Researcher: The target is tagatose-6-phosphate kinase from Bacillota: MLLTITLNPSIDRRYSTKGFEKGKIFRTDDFQYTPGGKGINVSKVIKALDEPVVATGFLGGRAGSFIKEKLDEMNITSDFISIKGETRSCIAILSDDGSQTEILEPGPLILQEDMERFVCLYEKLIVDTDLVCASGSLPRGLSLDTYKVLIQLANKQGKKFILDTSGEALKQGIEAKPYLIKPNREELESLIGKSICSENDIIKAAKSIINKGISIVAVSLGEEGSLVFNDNYMYRVKTPKINAINPVGSGDSMIGGFAVSIKRNYDFEDMLRLAAACGTANAMEEETGKVDINKVNKLMNEIIIEKVIL

The starting minibinder is: MLAAYEAPIESLEELLQDAQAEGDPERAAFFQRLLDIVEEEYAEARARSGGSSSRRRRRRRRR

Folding the sequences together gives this model.
Amino acid sequence: MLLTITLNPSIDRRYSTKGFEKGKIFRTDDFQYTPGGKGINVSKVIKALDEPVVATGFLGGRAGSFIKEKLDEMNITSDFISIKGETRSCIAILSDDGSQTEILEPGPLILQEDMERFVCLYEKLIVDTDLVCASGSLPRGLSLDTYKVLIQLANKQGKKFILDTSGEALKQGIEAKPYLIKPNREELESLIGKSICSENDIIKAAKSIINKGISIVAVSLGEEGSLVFNDNYMYRVKTPKINAINPVGSGDSMIGGFAVSIKRNYDFEDMLRLAAACGTANAMEEETGKVDINKVNKLMNEIIIEKVIL
Amino acid sequence: MLAAYEAPIESLEELLQDAQAEGDPERAAFFQRLLDIVEEEYAEARARSGGSSSRRRRRRRRR
């Protein structure tokens, strides 16, 4: 069983409009409300790959109930801590000129007692878990070392942990030695406190992180694919050209592919193929965290991997 | 099941000891509160399942 953690989920409210200008009223019947949050996207991909998954985190209010209902409709098992505050919304307005305007709420305040209930639930869930995935920002009220604590607890029980976050939460999280991290260039720069201007800069940064006890560093480079590092090798992963519809959720879909591959004990290159194929397949979908398994299987054969000795 | 409590208790005991050794009283209090919660739940689960002495054999130990 795989466990996914979304500590700051959202309702993603998407509106399509004919034009969009400040100070005007716009009416549309083209809108969609979906369960949002990086770990929820990961759960959707794991489910599409036919692996048992439990989603956990914090949900509150009527927005939280909406997310729970949507997860039930997707047959995604979930066990969230119910909180007093309202789960946030994130608004996206897509104009017919291709522009996108976003309004992001910060999310509810998490109380100390909410965190205590969550950690107690988490500790029990990981007993029967093969791998934990935690993705996304920390909500207000949680300490910046929250992921560090969760990783320490997983490591004490011999459970692998994938961490996909940014900023100070990532800096403190890596101190507990997660099994895999997936930074982009900016997140990697933040970790090392230096600008990254070349591939050699990426290699140096990733090697320093590996030497701290993290087993896998997967550096995402957008359309250029990724560079993935273990103790002995760098793997350059190239994806085929596709007609991308929505790249949002492709990173989360890669995490789902990594999680499933690790649970299935795939060799390193097959893991990279599945993770990259999931990310690419999601970019061909309108919905975040959605992958067509037939496209995933096809794309795996089209992923180009170059293995380089470090 | 009762096995679902034993690993959490051990993990929290170790992290509590680590926080105490590091001189971090806030973190130690946090782990102590969690340990108290989980042990209470374990005791209740034992009572429902016919109450063996398993919890008493799993001592909360410092080194």

Modeller: Every structure and outcome here is a computational prediction, with no laboratory measurement behind it.

Researcher: The first step is p.Ala3Ser, in the binder's first helix, where alanine has no steady contact with the target. What happens?

Modeller: Computed binding is essentially unchanged, so the starting design remains the parent, the best so far. Serine finds no partner either, which probably explains it, although binder Arg33 stops packing against target Glu116.

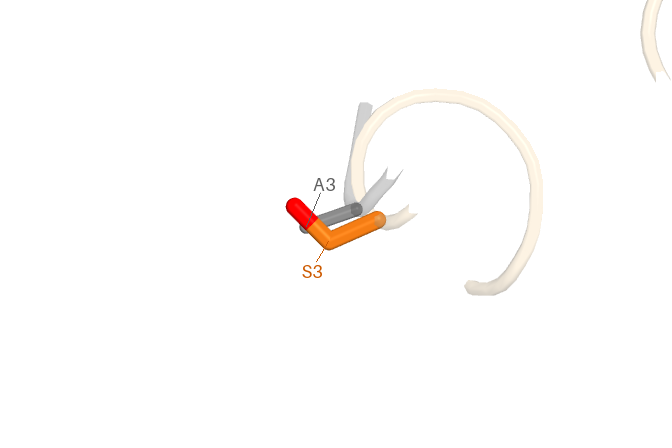
The p.Ala3Ser site, with the old side chain gray and the new one orange; target residues, blue in close-ups, are too distant to appear. Here and below, any dashes link polar atoms that lie close in one sampled model; some don't hold up in repeat predictions, and the text doesn't count them.

Researcher: What about p.Pro8Leu, p.Glu13Arg, p.Glu14Ile and p.Phe31Leu together? Pro8 rests on target Glu123 and Val127, Glu13 has no steady partner, Glu14 pairs with target Lys156, and Phe31, in the second helix, meets target Val149.

Modeller: The variant ranks far worse and is dropped. It cannot be placed reliably on the target. Losing a salt bridge while reshaping two packing contacts may be responsible, but no single substitution can be blamed.

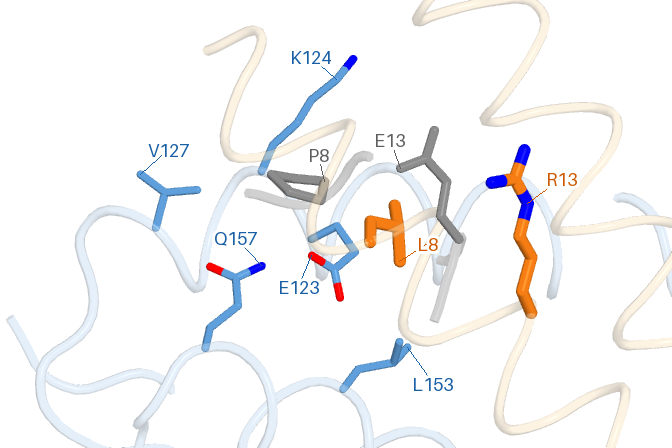
Substitutions p.Pro8Leu and p.Glu13Arg, with target Glu123, Lys124, Val127, Leu153 and Gln157.

Researcher: And p.Arg60Phe, in the binder's tail, where arginine makes no lasting target contact?

Modeller: It is predicted to be harmless but brings no gain, so the parent stays. Phenylalanine also finds nothing to hold, suggesting that this position lies outside the interface.

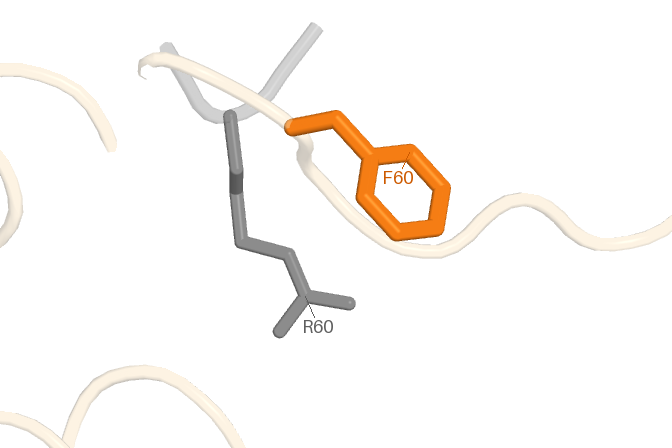
The p.Arg60Phe site, with no target residue near enough to draw.

Researcher: Binder Leu15, in the first helix, lies against target Gln152, Leu153 and Lys156. How does p.Leu15Tyr fare?

Modeller: Computed binding goes down sharply, and leucine stays. No dependable arrangement of the complex emerges. A rigid ring with a polar tip may be too bulky for this patch of target helix.

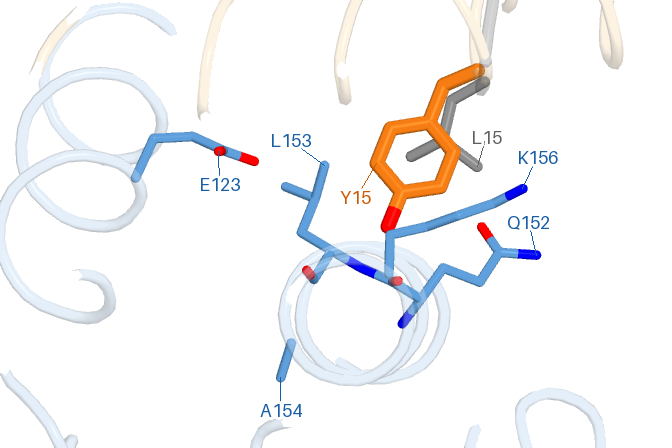
Substitution p.Leu15Tyr among target residues including Gln152, Leu153 and Lys156.

Researcher: Binder Glu14 both packs against target Lys156 and forms a salt bridge with it. What does p.Glu14Trp do?

Modeller: It ranks worse and is not kept. The binder's placement becomes uncertain. Tryptophan could in principle lie along a lysine, but it cannot replace the negative charge, which probably matters here.

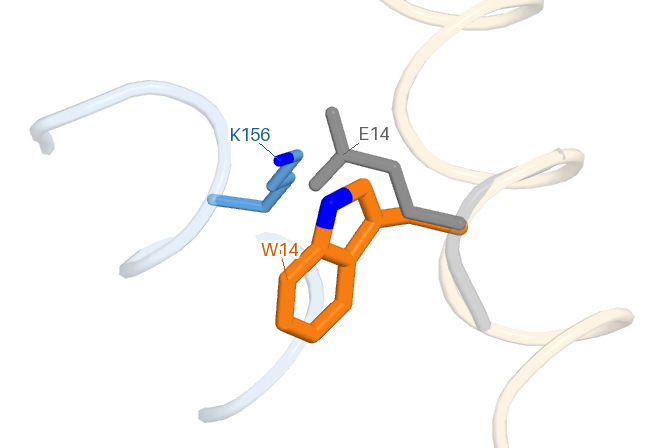
Substitution p.Glu14Trp beside target Lys156.

Researcher: Next come p.Ala3Tyr, p.Tyr5Gln, p.Leu15Phe and p.Leu34Asn. Ala3 is free, Tyr5 touches target Lys124, Leu15 sits by target Leu153, and second-helix Leu34 covers target Glu116 and Val119.

Modeller: The calculation strongly disfavors the set, so it is discarded. Its contacts are unreliable. A ring at binder position 15 and a polar amide at 34 could both disturb nonpolar packing, though their effects cannot be separated.

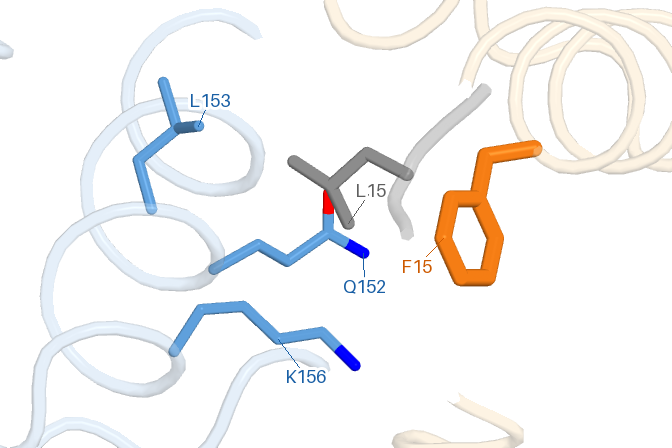
Substitution p.Leu15Phe, overlaid on the parent's pose, with target Gln152, Leu153 and Lys156.

Researcher: What of p.Leu15Lys, p.Asp18Phe, p.Leu34Ser and p.Ile37Glu? The leucines pack as before, Asp18 forms a salt bridge with target Lys156, and Ile37 touches target Cys120.

Modeller: These are predicted to be very harmful, and the parent stands. The complex is unresolved, but chemistry suggests reasons: a positive charge arrives beside target Lys156 just as an acidic partner leaves, and the binder's second helix loses two nonpolar side chains.

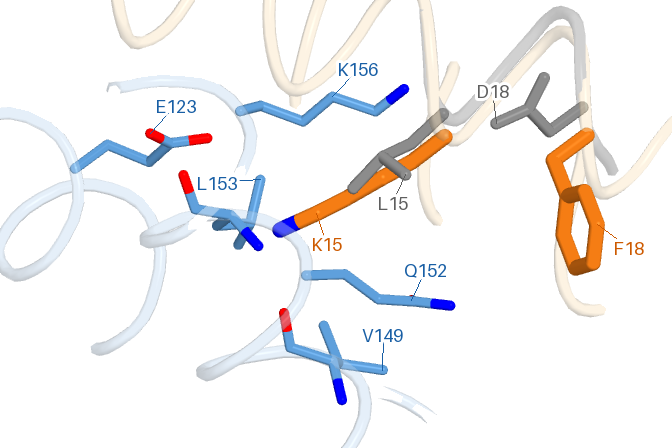
Substitutions p.Leu15Lys and p.Asp18Phe, overlaid on the parent's pose, near target Val149, Gln152, Leu153 and Lys156.

Researcher: Another step combines p.Pro8Leu, p.Glu10Arg, p.Glu14Ile and p.Gln17Glu in the first helix. Only Pro8, on target Glu123 and Val127, and Glu14, on target Lys156, have steady contacts. The result?

Modeller: It ranks far worse and is set aside, with no trustworthy placement. It shares p.Pro8Leu and p.Glu14Ile with the second step, which casts suspicion on that pair without isolating either.

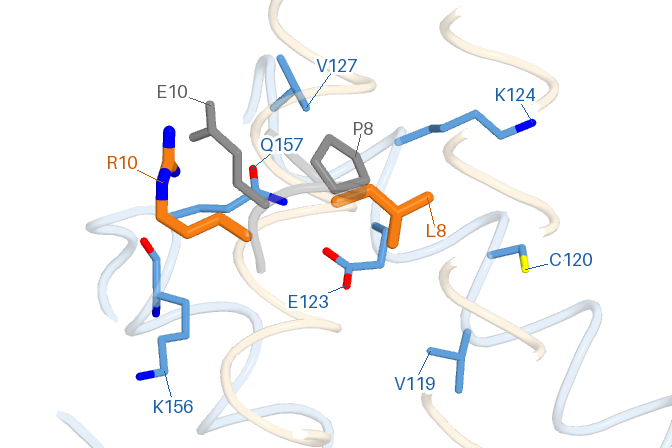
Substitutions p.Pro8Leu and p.Glu10Arg, overlaid on the parent's pose, with target residues including Glu123, Val127 and Gln157.

Researcher: In the second helix, binder Arg33 leans on target Glu116 and forms a salt bridge with it. What follows from p.Arg33Lys?

Modeller: The ranking hardly moves, and arginine is retained. Lysine makes both contacts too, so either positive side chain seems to serve.

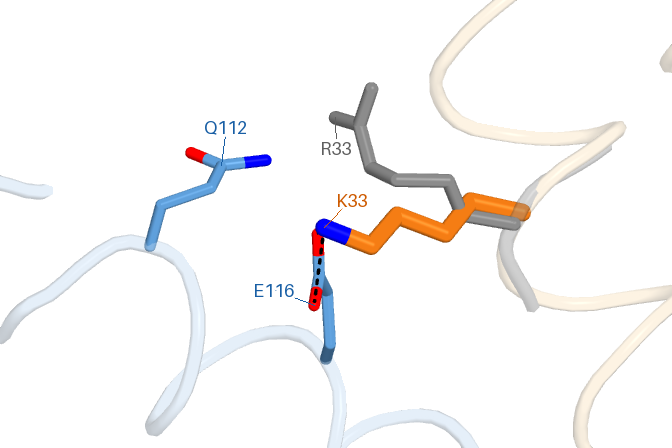
Substitution p.Arg33Lys with target Gln112 and Glu116.

Researcher: How about p.Leu15Ile, at the leucine facing target Gln152, Leu153 and Lys156?

Modeller: That is predicted to diminish binding and is not adopted. The new contacts are uncertain. Isoleucine matches leucine in size and greasiness but branches nearer the backbone, so shape probably matters here.

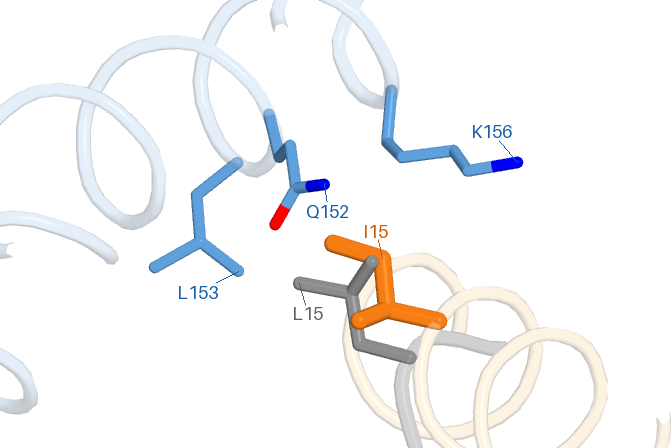
Substitution p.Leu15Ile facing target Gln152, Leu153 and Lys156.

Researcher: Now p.Ser11Ala, p.Glu14Asp, p.Leu15Phe and p.Leu34Asn. Ser11 only grazes target Glu123, Leu153, Lys156 and Gln157. Glu14 and Leu15 both meet target Lys156, and Leu34 covers target Glu116 and Val119.

Modeller: Computed binding goes down steeply, and none is carried forward. The binder has no clear seat. Both p.Leu15Phe and p.Leu34Asn recur from the sixth step, making them plausible causes, though the other two may contribute.

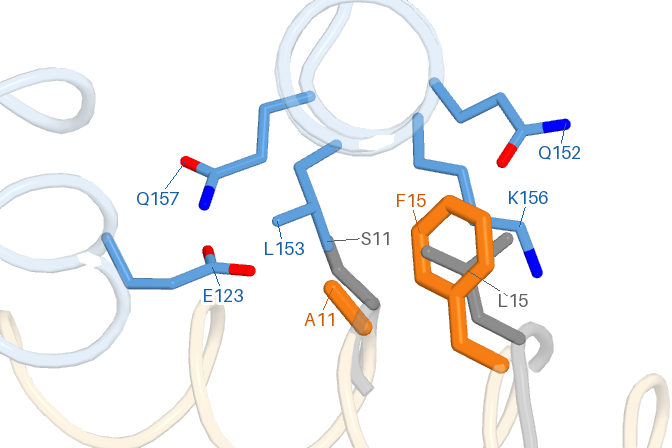
Substitutions p.Leu15Phe and p.Ser11Ala with target Glu123, Gln152, Leu153, Lys156 and Gln157.

Researcher: First-helix Asp18 pairs its charge with target Lys156. What does p.Asp18Tyr give?

Modeller: The calculation disfavors it, so aspartate stays. The docking is doubtful, but neutral tyrosine cannot form that salt bridge, a likely cost.

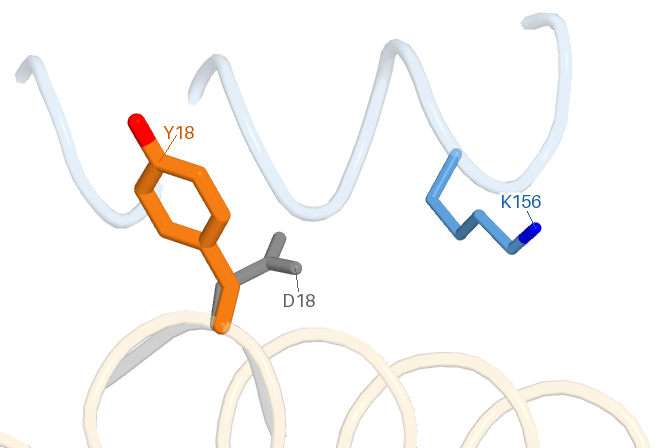
Substitution p.Asp18Tyr near target Lys156.

Researcher: And p.Leu15Met, again replacing the leucine against target Gln152, Leu153 and Lys156?

Modeller: It ranks far better and becomes the parent. Methionine touches the same residues, while binder Ser11 gains a hydrogen bond to target Glu123 and binder Leu34 reaches target Cys120. A flexible, unbranched, nonpolar chain may fit where branched or aromatic ones fit less well, letting both helices settle.

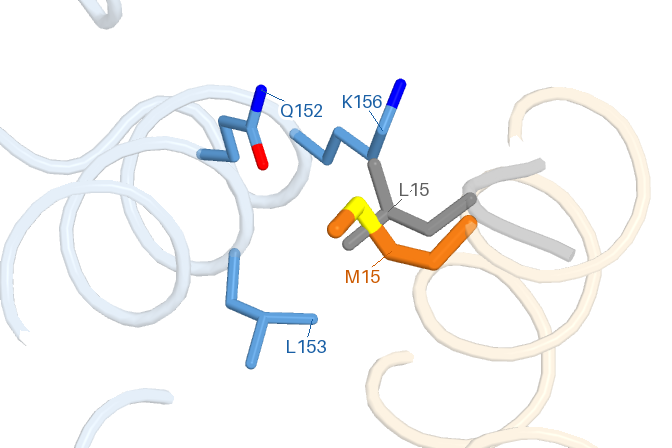
Substitution p.Leu15Met against target Gln152, Leu153 and Lys156.

Researcher: On that parent, p.Asp18Glu lengthens the acid paired with target Lys156. Does it matter?

Modeller: Computed binding stays about level, and the parent is unchanged. Glutamate keeps the salt bridge, so charge appears more important here than length.

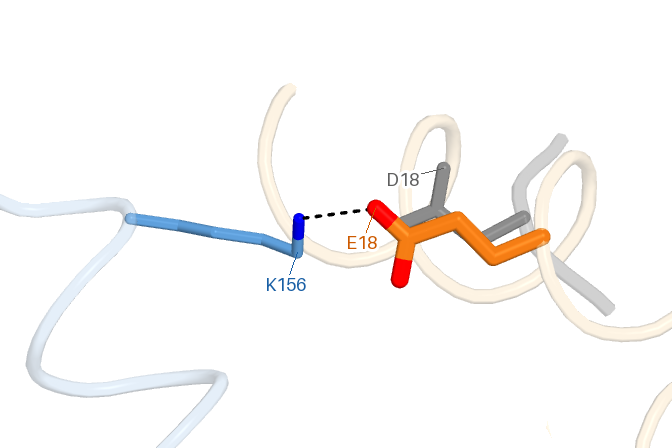
Substitution p.Asp18Glu beside target Lys156.

Researcher: Consider p.Ala3Arg, p.Met15His, p.Arg27Lys and p.Ile37Arg. Ala3 has no partner, Met15 occupies the patch around target Leu153, second-helix Arg27 bridges to target Asp145, and Ile37 touches target Cys120.

Modeller: Together they are predicted to diminish binding greatly, and all are dropped. No reliable contacts can be read. Given how sensitive binder position 15 is, histidine's polar ring is a reasonable suspect, though it is not tested alone.

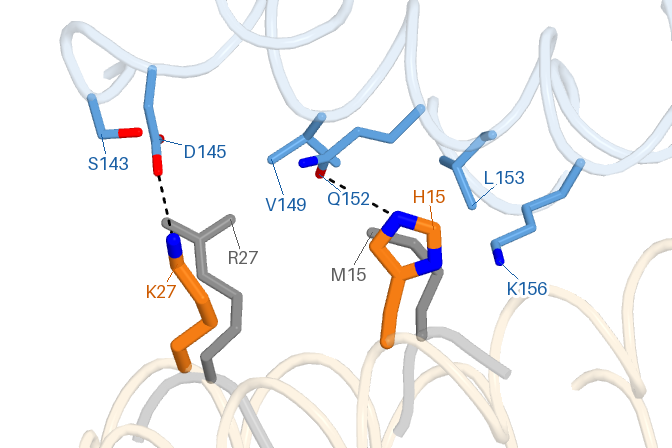
Substitutions p.Met15His and p.Arg27Lys with target residues including Asp145, Gln152, Leu153 and Lys156.

Researcher: In the parent's first helix, Ser11 hydrogen-bonds to target Glu123. What happens with p.Ser11Ile?

Modeller: It ranks far worse, so serine stays. Isoleucine packs against target Lys156 and Gln157 but cannot make the hydrogen bond. Packing also disappears between binder Ala7 and target Gln157, and between binder Glu14 and target Lys156. The larger side chain may crowd its neighbours off the surface.

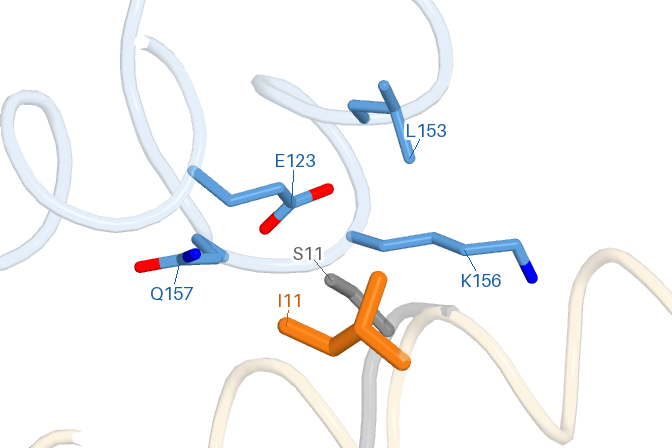
Substitution p.Ser11Ile amid target Glu123, Leu153, Lys156 and Gln157.

Researcher: What about p.Asp18Glu, p.Arg27Lys, p.Leu34Val and p.Ile37Arg? Asp18 and Arg27 pair with target Lys156 and Asp145, respectively. Leu34 covers target Glu116, Val119 and Cys120, and Ile37 also touches that cysteine.

Modeller: The combination is predicted to boost binding and becomes the parent. Binder Glu18, Lys27 and Val34 preserve their predecessors' contacts. Binder Arg37 forms salt bridges with target Glu113 and Glu116 while lying against Glu116 and Cys120, and binder Phe30 gains target Val119. The new charge pairs are an attractive explanation, but the credit belongs to the whole set.

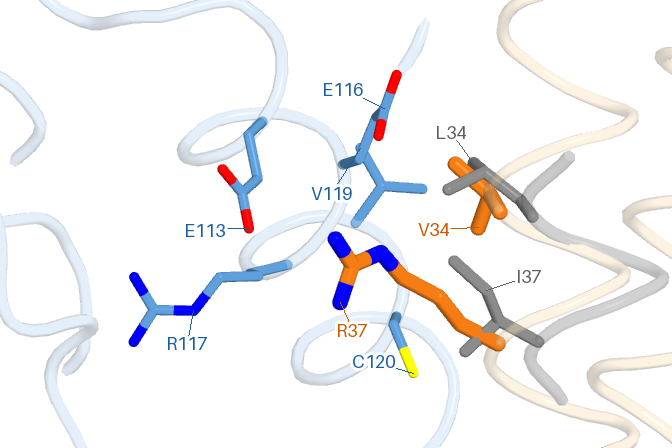
Substitutions p.Leu34Val and p.Ile37Arg with target Glu113, Glu116, Arg117, Val119 and Cys120.

Researcher: Which design is best overall?

Modeller: This latest parent, which ranks far better than the start and has a confidently predicted interface. It carries p.Leu15Met, p.Asp18Glu, p.Arg27Lys, p.Leu34Val and p.Ile37Arg: MLAAYEAPIESLEEMLQEAQAEGDPEKAAFFQRVLDRVEEEYAEARARSGGSSSRRRRRRRRR

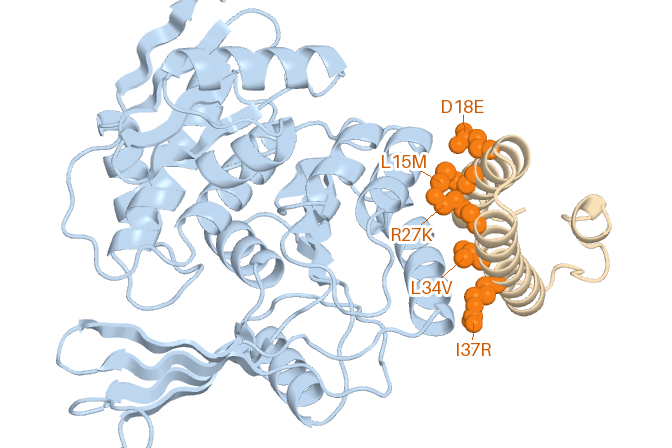
The final complex, with the target pale blue, the binder pale orange and side chains that differ from the start as orange spheres.

Researcher: What does this target want from a binder?

Modeller: The predictions favor two helices with nonpolar packing bordered by complementary charges. The clearest preference is methionine at binder position 15, against target Gln152, Leu153 and Lys156. Binder Pro8, Phe30, Phe31, Val34 and Val38 supply further packing, on target Val127, Met115, Val149, Val119 and Cys120. At binder position 11, small serine is favored over isoleucine, although in the final model it rests on target Lys156 without the earlier hydrogen bond.

For charge, the favored design puts acids at binder positions 14 and 18 by target Lys156, and at 41 by target Lys124. It puts positive side chains at 27 by target Asp145, at 33 by target Glu116, and at 37 by target Glu113 and Glu116.

The calculations argue against tyrosine or isoleucine at binder position 15, bulk at 11, and aromatic replacements for the acids at 14 and 18. Polar residues at 34 also look risky, though that evidence comes only from combined substitutions.